# Designing a nanobody against a Nocardia SCP2 domain protein

The starting design is a nanobody (VHH) that sits against a largely helical face of an SCP2 sterol-binding domain-containing protein from Nocardia. All structures and outcomes here are computed, so statements about binding reflect the quality of a predicted interface and have no experimental support.

Target sequence: MTRTLVLHAIFAEMPLRLLGDRVSGVESVVCWRIGQPQQVWTVTVAGAACTVHEGNSTVRPTVTLELETVPFLRMIAGQVGGMALMTTGRLRIKGSLTAARKIEDWFARD

Starting nanobody: DVQLQASGGGSVQAGGSLRLSCVASQNIDTFISLGWYRQVPGSQRERVALIMADVIIYAGSVEGRFTISRDNAKNSIYLQMNNLKPEDSAVYYCRARSFGEYWGQGTQVTVSS

Here is the predicted structure of the unmutated complex.
């Protein structure tokens, strides 16, 4: 499966991996910008539910996360944390840093 | 329903090599990830190697010694294990993941000093 297809499948399954008890009271719109050319994904977490669509958010995102495809896949696999990617300049964060730090805990790990 | 059949385990002296195989009942190019995990009694199952698209990831303890590969035509994934150490002794499980996850039955690897 290509990197493009793997990214589509990863985002499609995110609602199935949401940990409802970790997202009580969460209302966040998370925009992911991955790779070159960029794939853009909007993930909305509200009311212990998750929706996902390809493309930009229609509202101002709580946080925008930008990184290359390989670092993203390594992060999804748990090989590298989001904090390490941020401190090495491989993950750029625009918006709420608090939301960015919590996102990894909202979803069941692989 | 996907079935995974693991094989190739056995006993070997430290410094030796083994090659594990895992055959899937369907096309492995349909999975998000393909991997090998291992477990010793009383511990959690740990990831050894993973393939996601063209990205390969190894546990630090096996990097440089183990090689994961696949053959889509044979619906198979492999783990070549070189320079084996006693701490590599475990039951090794292959895993394939899409919206669900599928595990092989495990194959025992035993490395004696």
């Amino acid at each position: 499966m290509t990197r493009t297809l793997v990214l589509h499948a990863i985002f499609a399954e995110m609602p199935l991996r949401l940990l409802g008890d970790r997202v009580s009271g969460v209302e966040s719109v998370v925009c992911w910008r991955i790779g070159q050319p960029q794939q853009v994904w909007t993930v909305t977490v509200a009311g212990a539910a998750c929706t996902v669509h390809e493309g930009n958010s229609t509202v101002r995102p709580t946080v925008t996360l930008e990184l290359e495809t390989v670092p993203f896949l390594r992060m999804i696999a748990g090989q590298v944390g989001g904090m390490a990617l941020m401190t090495t300049g491989r993950l750029r964060i625009k918006g709420s840093l608090t939301a960015a730090r919590k996102i990894e805990d909202w979803f069941a790990r692989d | 329903d996907v079935q995974l059949q693991a094989s190739g385990g056995g006993s070997v002296q430290a410094g030796g090599s083994l090659r594990l195989s895992c055959v899937a009942s369907q096309n492995i190019d349909t999975f998000i990830s393909l991997g090998w995990y291992r477990q010793v009694p009383g511990s959690q199952r740990e990831r050894v190697a993973l393939i996601m698209a063209d990205v390969i990831i190894y546990a630090g303890s096996v990097e440089g010694r183990f090689t994961i590969s696949r053959d889509n035509a044979k619906n198979s994934i492999y783990l070549q294990m070189n320079n084996l150490k006693p701490e590599d002794s475990a039951v090794y499980y292959c895993r394939a993941r899409s919206f669900g996850e599928y595990w092989g039955q495990g194959t025992q690897v035993t490395v004696s000093s």

Residues are numbered sequentially along each chain, without an antibody numbering scheme. In the nanobody's CDR1, Asp29 hydrogen bonds to the backbone of target Met1, and Ile32 rests on target Ala9. In CDR2, Met52, Ala53, Val55 and Ile57 lie against a patch formed by target Arg3, Val6, Val70, Leu73, Arg74 and Gln79, while Asp54 forms a salt bridge with Arg3. Framework Arg47 reaches target Ala77. In CDR3, Arg95 pairs with target Asp110, Arg97 pairs with Glu13 and Asp110, and Phe99 covers Ala12 and Glu13.

Each variant is made from the working design, the best so far, and compared with it. All mutations are in the nanobody.

## 1. L50Y and V55W

Computed against the starting design, L50Y with V55W is strongly negative for binding. Both positions lie in CDR2, where Leu50 grazes target Ala77 and Val55 packs against target Val70 and Leu73. With aromatic rings in their place, the nanobody has no reliable predicted position. Crowding is a plausible cause, but neither mutation can be singled out.

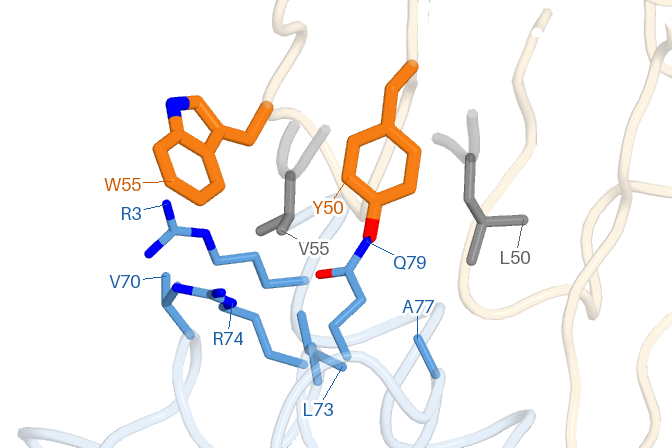
V55W and L50Y near target Val70, Leu73 and Ala77, with old side chains in gray, new ones in orange and target residues in blue. Only one of the repeated predictions is pictured each time, with dashes for its possible hydrogen bonds; the discussion ignores those that don't recur across predictions.

## 2. I57M

The I57M variant is predicted to be a stronger binder than the working design. Ile57 in CDR2 lies against target Arg74 and Gln79. Methionine keeps these contacts and adds Ala77, while nanobody Arg47 gains a hydrogen bond to Gln79. The flexible, unbranched side chain probably follows this surface more closely than isoleucine can. I57M enters the working design.

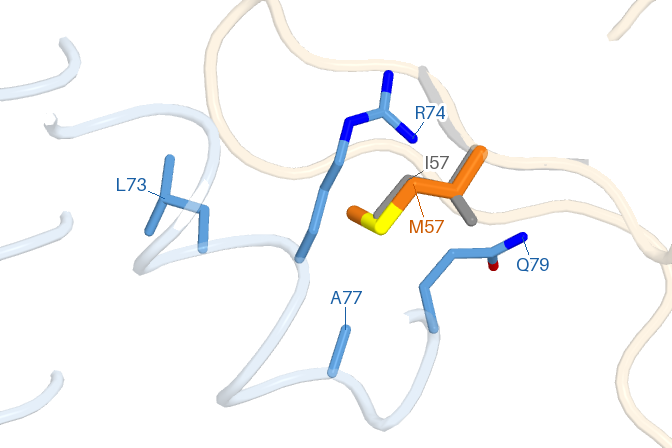
I57M beside target Leu73, Arg74, Ala77 and Gln79.

## 3. A53W

One would expect the A53W variant to bind far more weakly than the working design. The methyl group of Ala53 in CDR2 fits against target Arg3 and Val6. Tryptophan leaves the placement of the nanobody uncertain, suggesting that there is too little room here for a large, rigid ring.

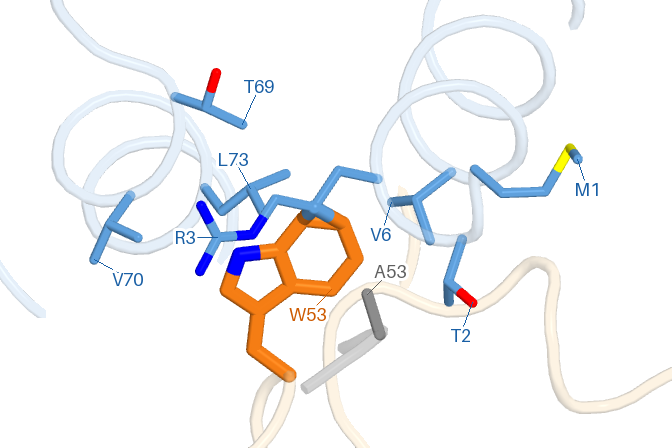
A53W with target Arg3, Val6, Val70 and Leu73.

## 4. V55F

V55F leaves the nanobody a much weaker predicted binder. The packing of Val55 against target Val70 and Leu73 gives way to a complex that cannot be modelled with confidence. Phenylalanine is also hydrophobic, so size or shape is the likely problem. Excess bulk at this position could also account for the first variant.

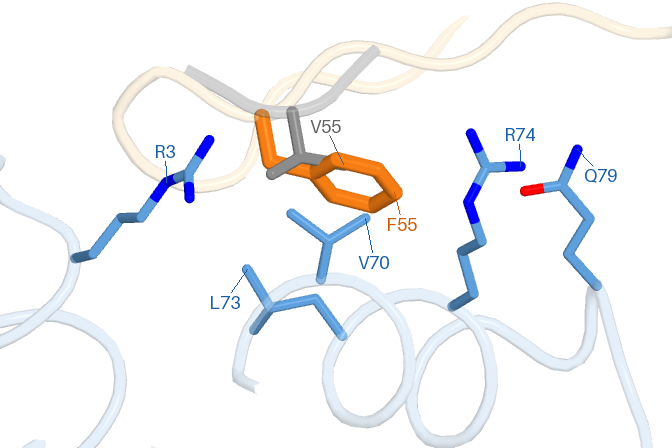
V55F beside target Val70, Leu73 and Arg74.

## 5. S98G

As far as predicted binding goes, S98G is neutral. Ser98 in CDR3 only brushes target Glu13, and glycine makes similarly faint contact with Glu13 and Arg17. The hydroxyl appears to contribute little. The working design keeps serine.

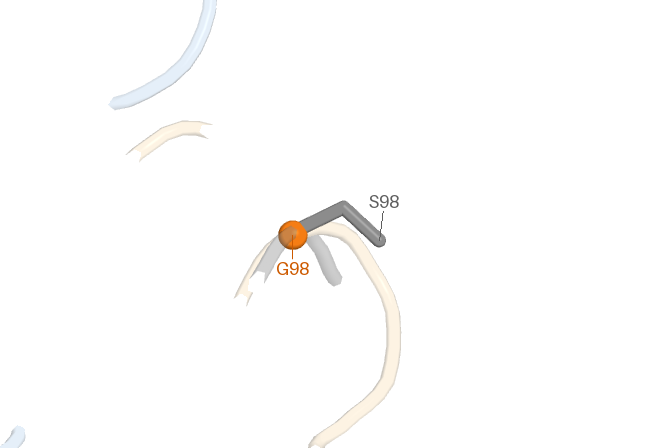
S98G, with no target residue close enough to be drawn.

## 6. D54Y

The computed effect of D54Y on binding is strongly negative. Asp54 in CDR2 lies against target Arg3 and pairs with its positive charge. With tyrosine, no dependable binding arrangement emerges. The mutation both removes charge and adds bulk, and either could be responsible.

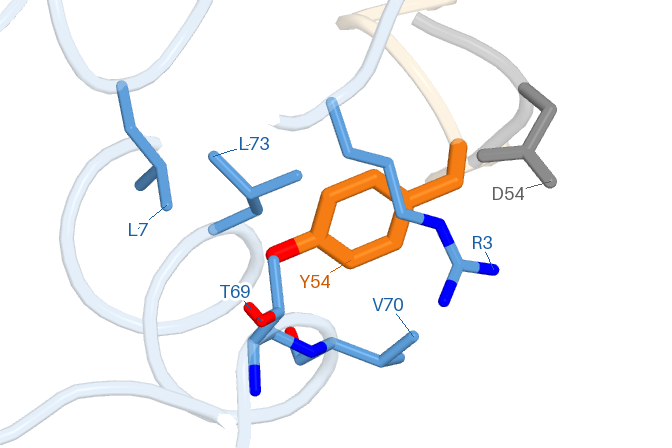
D54Y laid onto the working design's pose, near target Arg3, Leu7 and Val70.

## 7. F99E

The F99E variant is modelled as a weaker binder than the working design. Phe99 in CDR3 covers target Ala12 and Glu13, whereas glutamate lies against Leu16 instead. Trading a broad nonpolar ring for a carboxylate probably suits neither the hydrophobic leucine nor the nearby negative charge of Glu13.

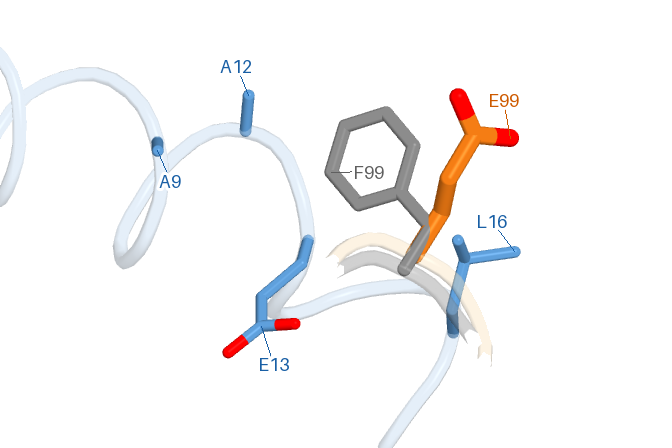
F99E with target Ala9, Ala12, Glu13 and Leu16.

## 8. D29P and R97K

With D29P and R97K together, one would expect much weaker binding than with the working design. Asp29 in CDR1 hydrogen bonds to the backbone of target Met1, and Arg97 in CDR3 bridges target Glu13 and Asp110. The variant has no well-defined place on the target. Proline may distort CDR1, or lysine may be unable to span the acids as arginine's broad guanidinium group does. The paired change cannot separate these explanations.

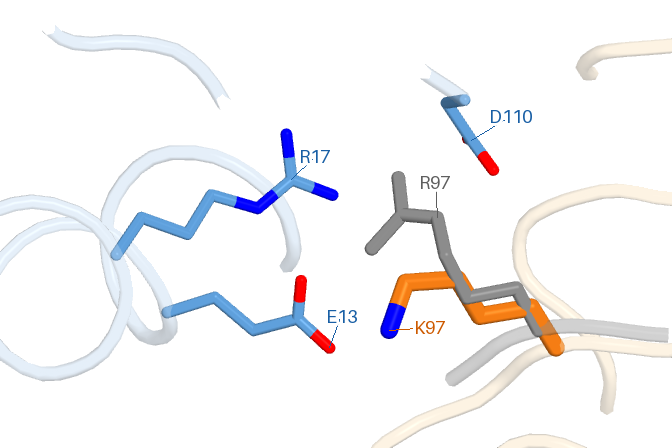
R97K near target Glu13, Arg17 and Asp110.

## 9. R97Y

R97Y leaves the nanobody a far weaker binder in the prediction. Although Arg97 sits near the like charge of target Arg17, it forms salt bridges with Glu13 and Asp110 and also packs against the latter. Tyrosine cannot supply that charge pairing, and the complex becomes uncertain. Attraction to the acids seems to outweigh any repulsion from Arg17.

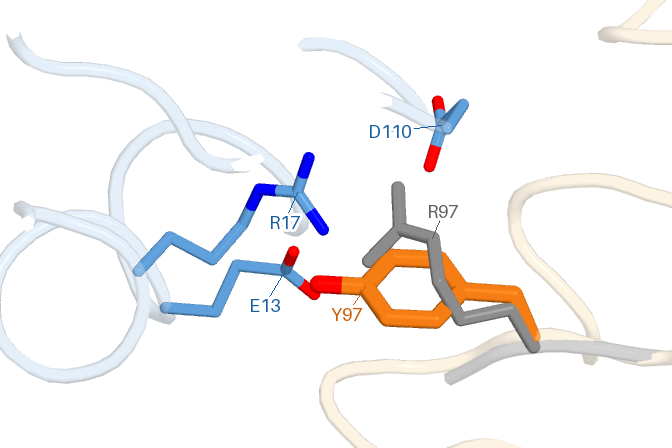
R97Y laid onto the working design's pose, near target Glu13, Arg17 and Asp110.

## 10. R97Q

For predicted binding, R97Q is severely detrimental. Glutamine is polar and flexible, but shorter than arginine and uncharged, and it too yields no trustworthy complex. Because it adds no bulk, the common cause with tyrosine is probably loss of the salt bridges to target Glu13 and Asp110.

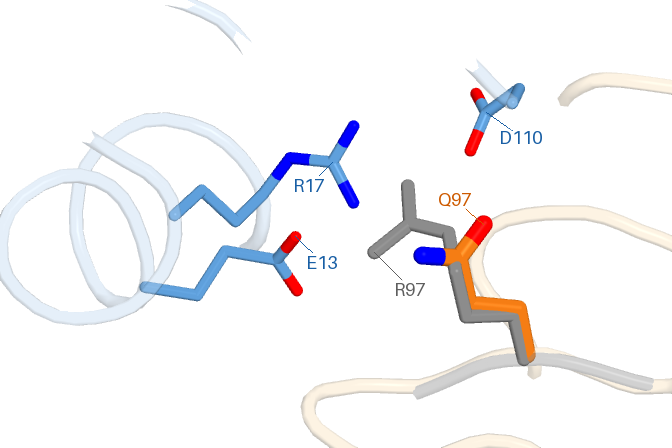
R97Q laid onto the working design's pose, near target Glu13, Arg17 and Asp110.

## 11. V55K

Computed against the working design, V55K is strongly negative for binding. Lysine puts a long, charged side chain where valine meets the nonpolar target residues Val70 and Leu73, and the nanobody can no longer be placed reliably. Together with the aromatic replacements, this suggests a site suited to a compact hydrophobic group.

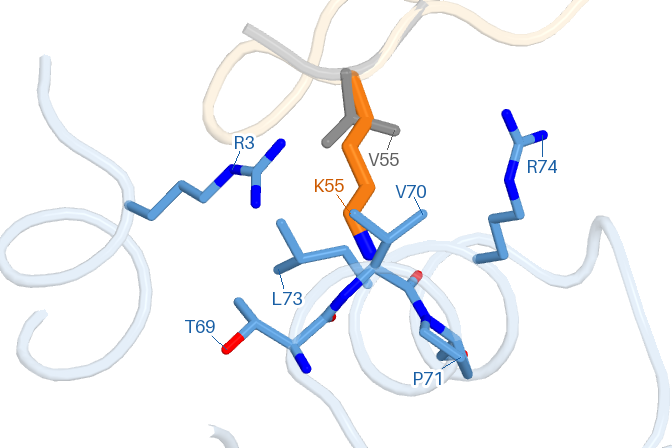
V55K laid onto the working design's pose, near target Arg3, Val70, Leu73 and Arg74.

## 12. D54G

The D54G variant is predicted to be a much weaker binder than the working design. Glycine removes the side chain that pairs with target Arg3, and confidence in the complex is lost. Since both a large and a minimal replacement fare poorly, the missing salt bridge is the simplest explanation, although glycine may also loosen CDR2.

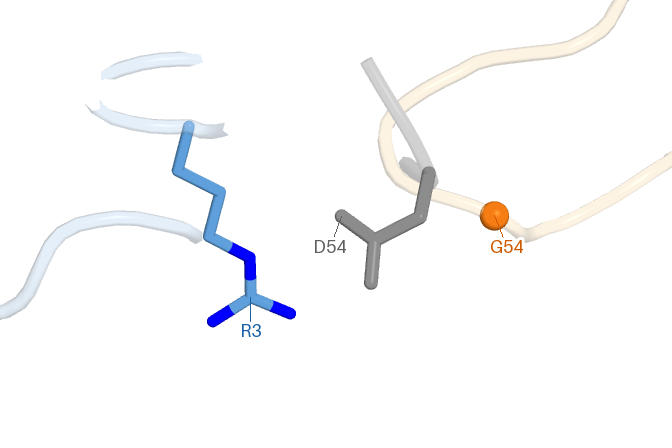
D54G beside target Arg3.

## 13. D29T

One would expect the D29T variant to bind about as tightly as the working design. Asp29 hydrogen bonds to the backbone of target Met1, and threonine keeps a link to Met1 through its own backbone. The negative charge therefore appears dispensable. The working design retains aspartate.

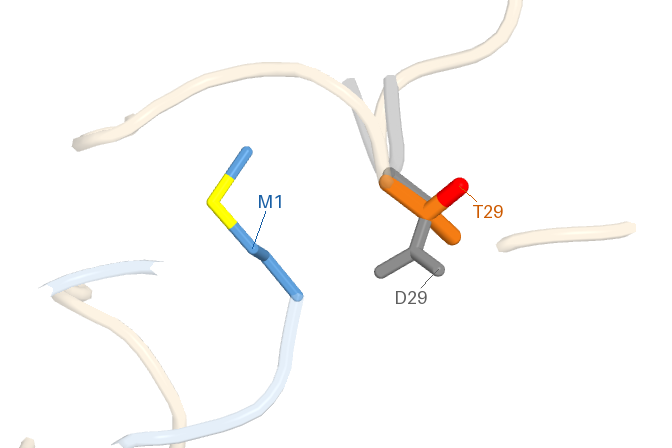
D29T beside target Met1.

## 14. Y58P and R97Q

Y58P with R97Q leaves the nanobody a much weaker predicted binder. Tyr58 in CDR2 makes a backbone hydrogen bond to target Gln79, which proline could disturb, and Arg97 pairs with target Glu13 and Asp110. No convincing complex is obtained. R97Q has this effect by itself, so the variant says little about position 58.

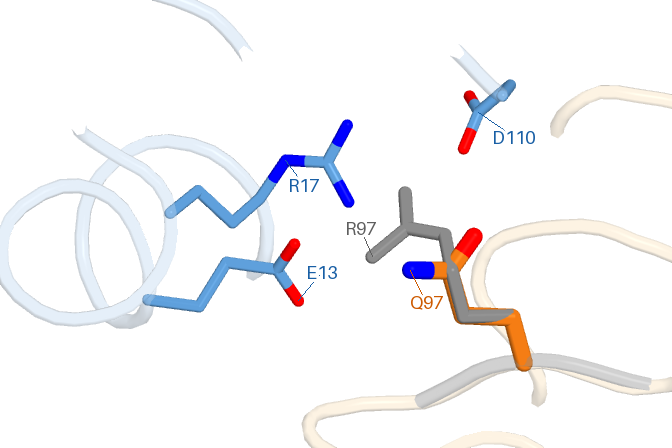
R97Q laid onto the working design's pose, with target Glu13, Arg17 and Asp110.

## 15. S33G and E101K

As far as predicted binding goes, S33G with E101K is beneficial. Position 33 in CDR1 has no persistent target contact as either serine or glycine. Glu101 in CDR3 also has none, but lysine there forms a salt bridge with target Asp110, joining nanobody Arg95 and Arg97. Reversing the charge near this acid is a plausible source of the gain, though an effect of glycine on loop shape cannot be excluded. Both mutations are carried forward.

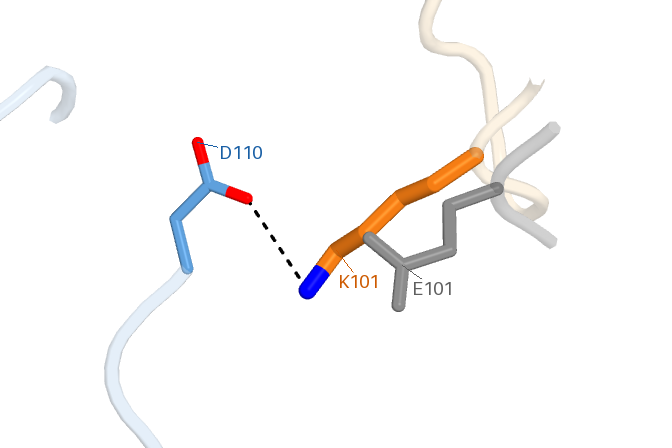
E101K beside target Asp110.

## 16. M52F and M57N

The computed effect of M52F with M57N is strongly negative for binding. In CDR2, Met52 lightly touches target Val6, Ile10, Leu73, Ile76 and Ala77, while Met57 packs against Arg74, Ala77 and Gln79. The variant cannot be positioned with any assurance. A rigid ring may fit poorly at 52, and a short polar amide may cover too little at 57, but their effects are not separated.

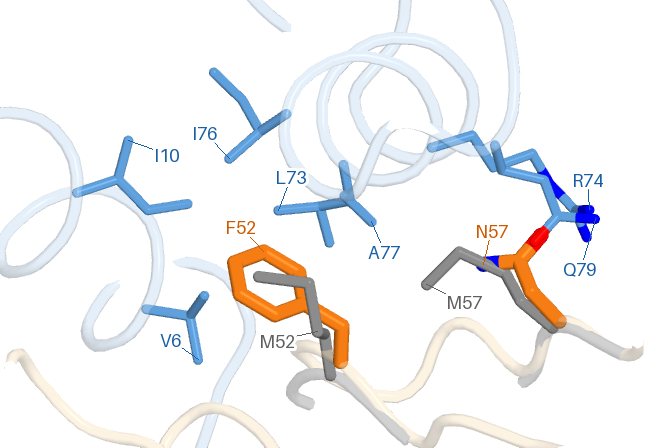
M52F and M57N laid onto the working design's pose, near target Val6, Ile10, Leu73, Arg74, Ala77 and Gln79.

## 17. I56P

The I56P variant is modelled as a stronger binder than the working design. Ile56 in CDR2 makes a backbone hydrogen bond to target Arg74, whereas proline only skims that residue. Nanobody Met57 gains packing against target Leu73, and Ala53 loses its packing against Val6. This exchange does not clearly explain the improvement. Proline restricts the backbone and may hold CDR2 in a favorable shape. I56P joins the working design.

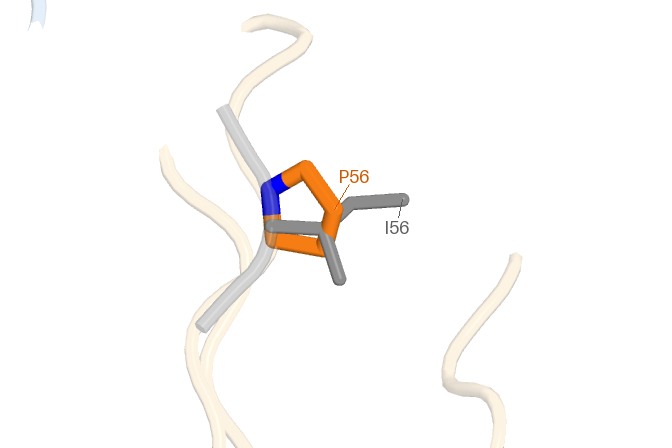
I56P, with no target residue near enough to be drawn.

## 18. K101R

One would expect the K101R variant to bind about as tightly as the working design. Arginine preserves lysine's salt bridge with target Asp110 and adds another with Glu13, but it also approaches the positive charge of target Arg17. The attraction and repulsion may roughly cancel. Lysine stays.

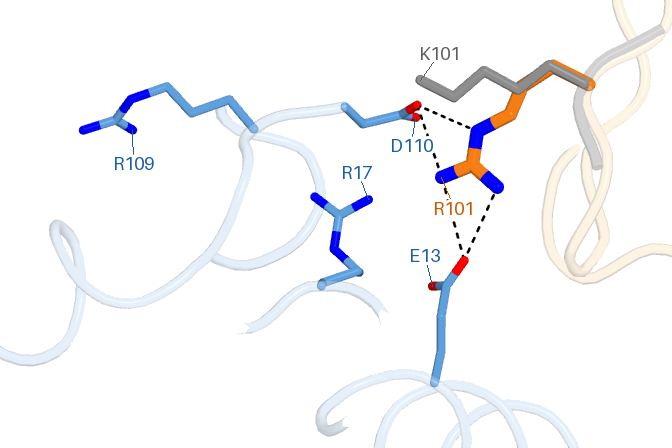
K101R with target Glu13, Arg17, Arg109 and Asp110.

## 19. A53M and K101Y

A53M with K101Y leaves the nanobody a weaker predicted binder. Ala53 packs against target Arg3, and methionine extends this contact to Val6 and Leu73. Tyr101 gives up lysine's salt bridge with target Asp110 for a hydrogen bond to Arg17.

The rest of the interface also shifts. Nanobody Ile32 gains contact with target Glu13, Leu50 with Ala77, and Arg47 forms a salt bridge with Asp110. Meanwhile, nanobody Asp29 loses its hydrogen bond to target Met1, and Met52 and Met57 lose their packing against Ile10 and Leu73, respectively. Either the lost charge at 101 or the added bulk at 53 could be responsible, and neither mutation is kept.

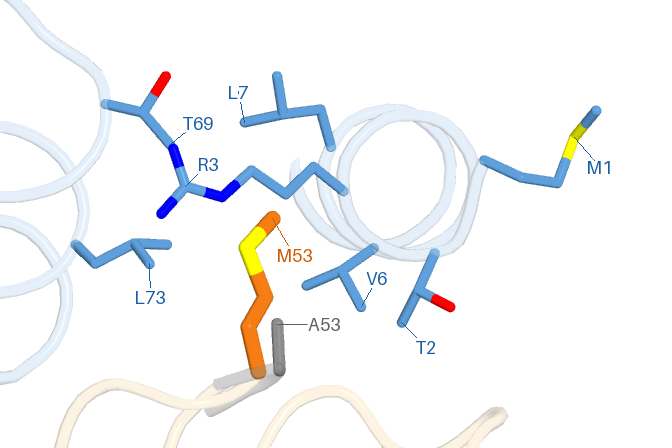
A53M with target Arg3, Val6, Leu7 and Leu73.

## The final design

The best design carries S33G, I56P, I57M and E101K, and is predicted to bind far better than the starting nanobody, with a confidently modelled interface.

Final sequence: DVQLQASGGGSVQAGGSLRLSCVASQNIDTFIGLGWYRQVPGSQRERVALIMADVPMYAGSVEGRFTISRDNAKNSIYLQMNNLKPEDSAVYYCRARSFGKYWGQGTQVTVSS

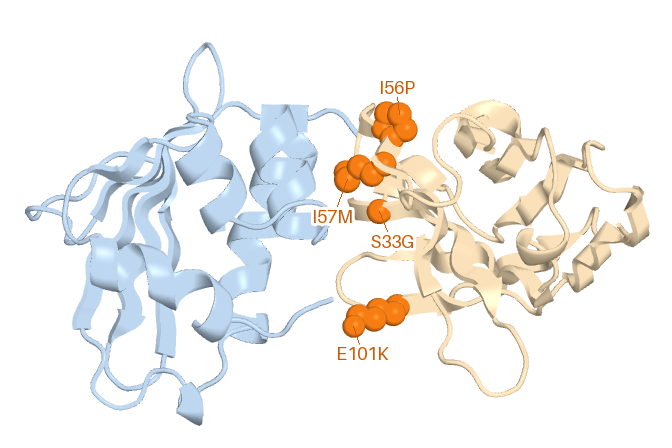
The whole final complex, with the target in pale blue, the nanobody in pale orange and side chains that differ from the start as orange spheres.

## What this target wants from a binder

The predictions favor a CDR2 that fits closely against the target's helices. Nanobody Asp54 supplies a negative charge for target Arg3, a small Ala53 sits beside it, and compact, hydrophobic Val55 meets Val70 and Leu73. Flexible Met57 covers target Leu73, Arg74, Ala77 and Gln79, and proline is favored at the preceding position.

In CDR3, the predictions favor positive charge facing target Glu13 and Asp110. Arg97 appears central, accompanied by the unvaried Arg95 and by either lysine or arginine at 101. Phenylalanine, which lies against target Leu16 in the final design, is preferred to glutamate at 99. Positions 29 and 98 tolerate threonine and glycine, respectively.

The changes to avoid, according to these models, are a bulky ring at 53, an aromatic or long charged side chain at 55, an acid at 99, and loss of the charge at 54 or 97.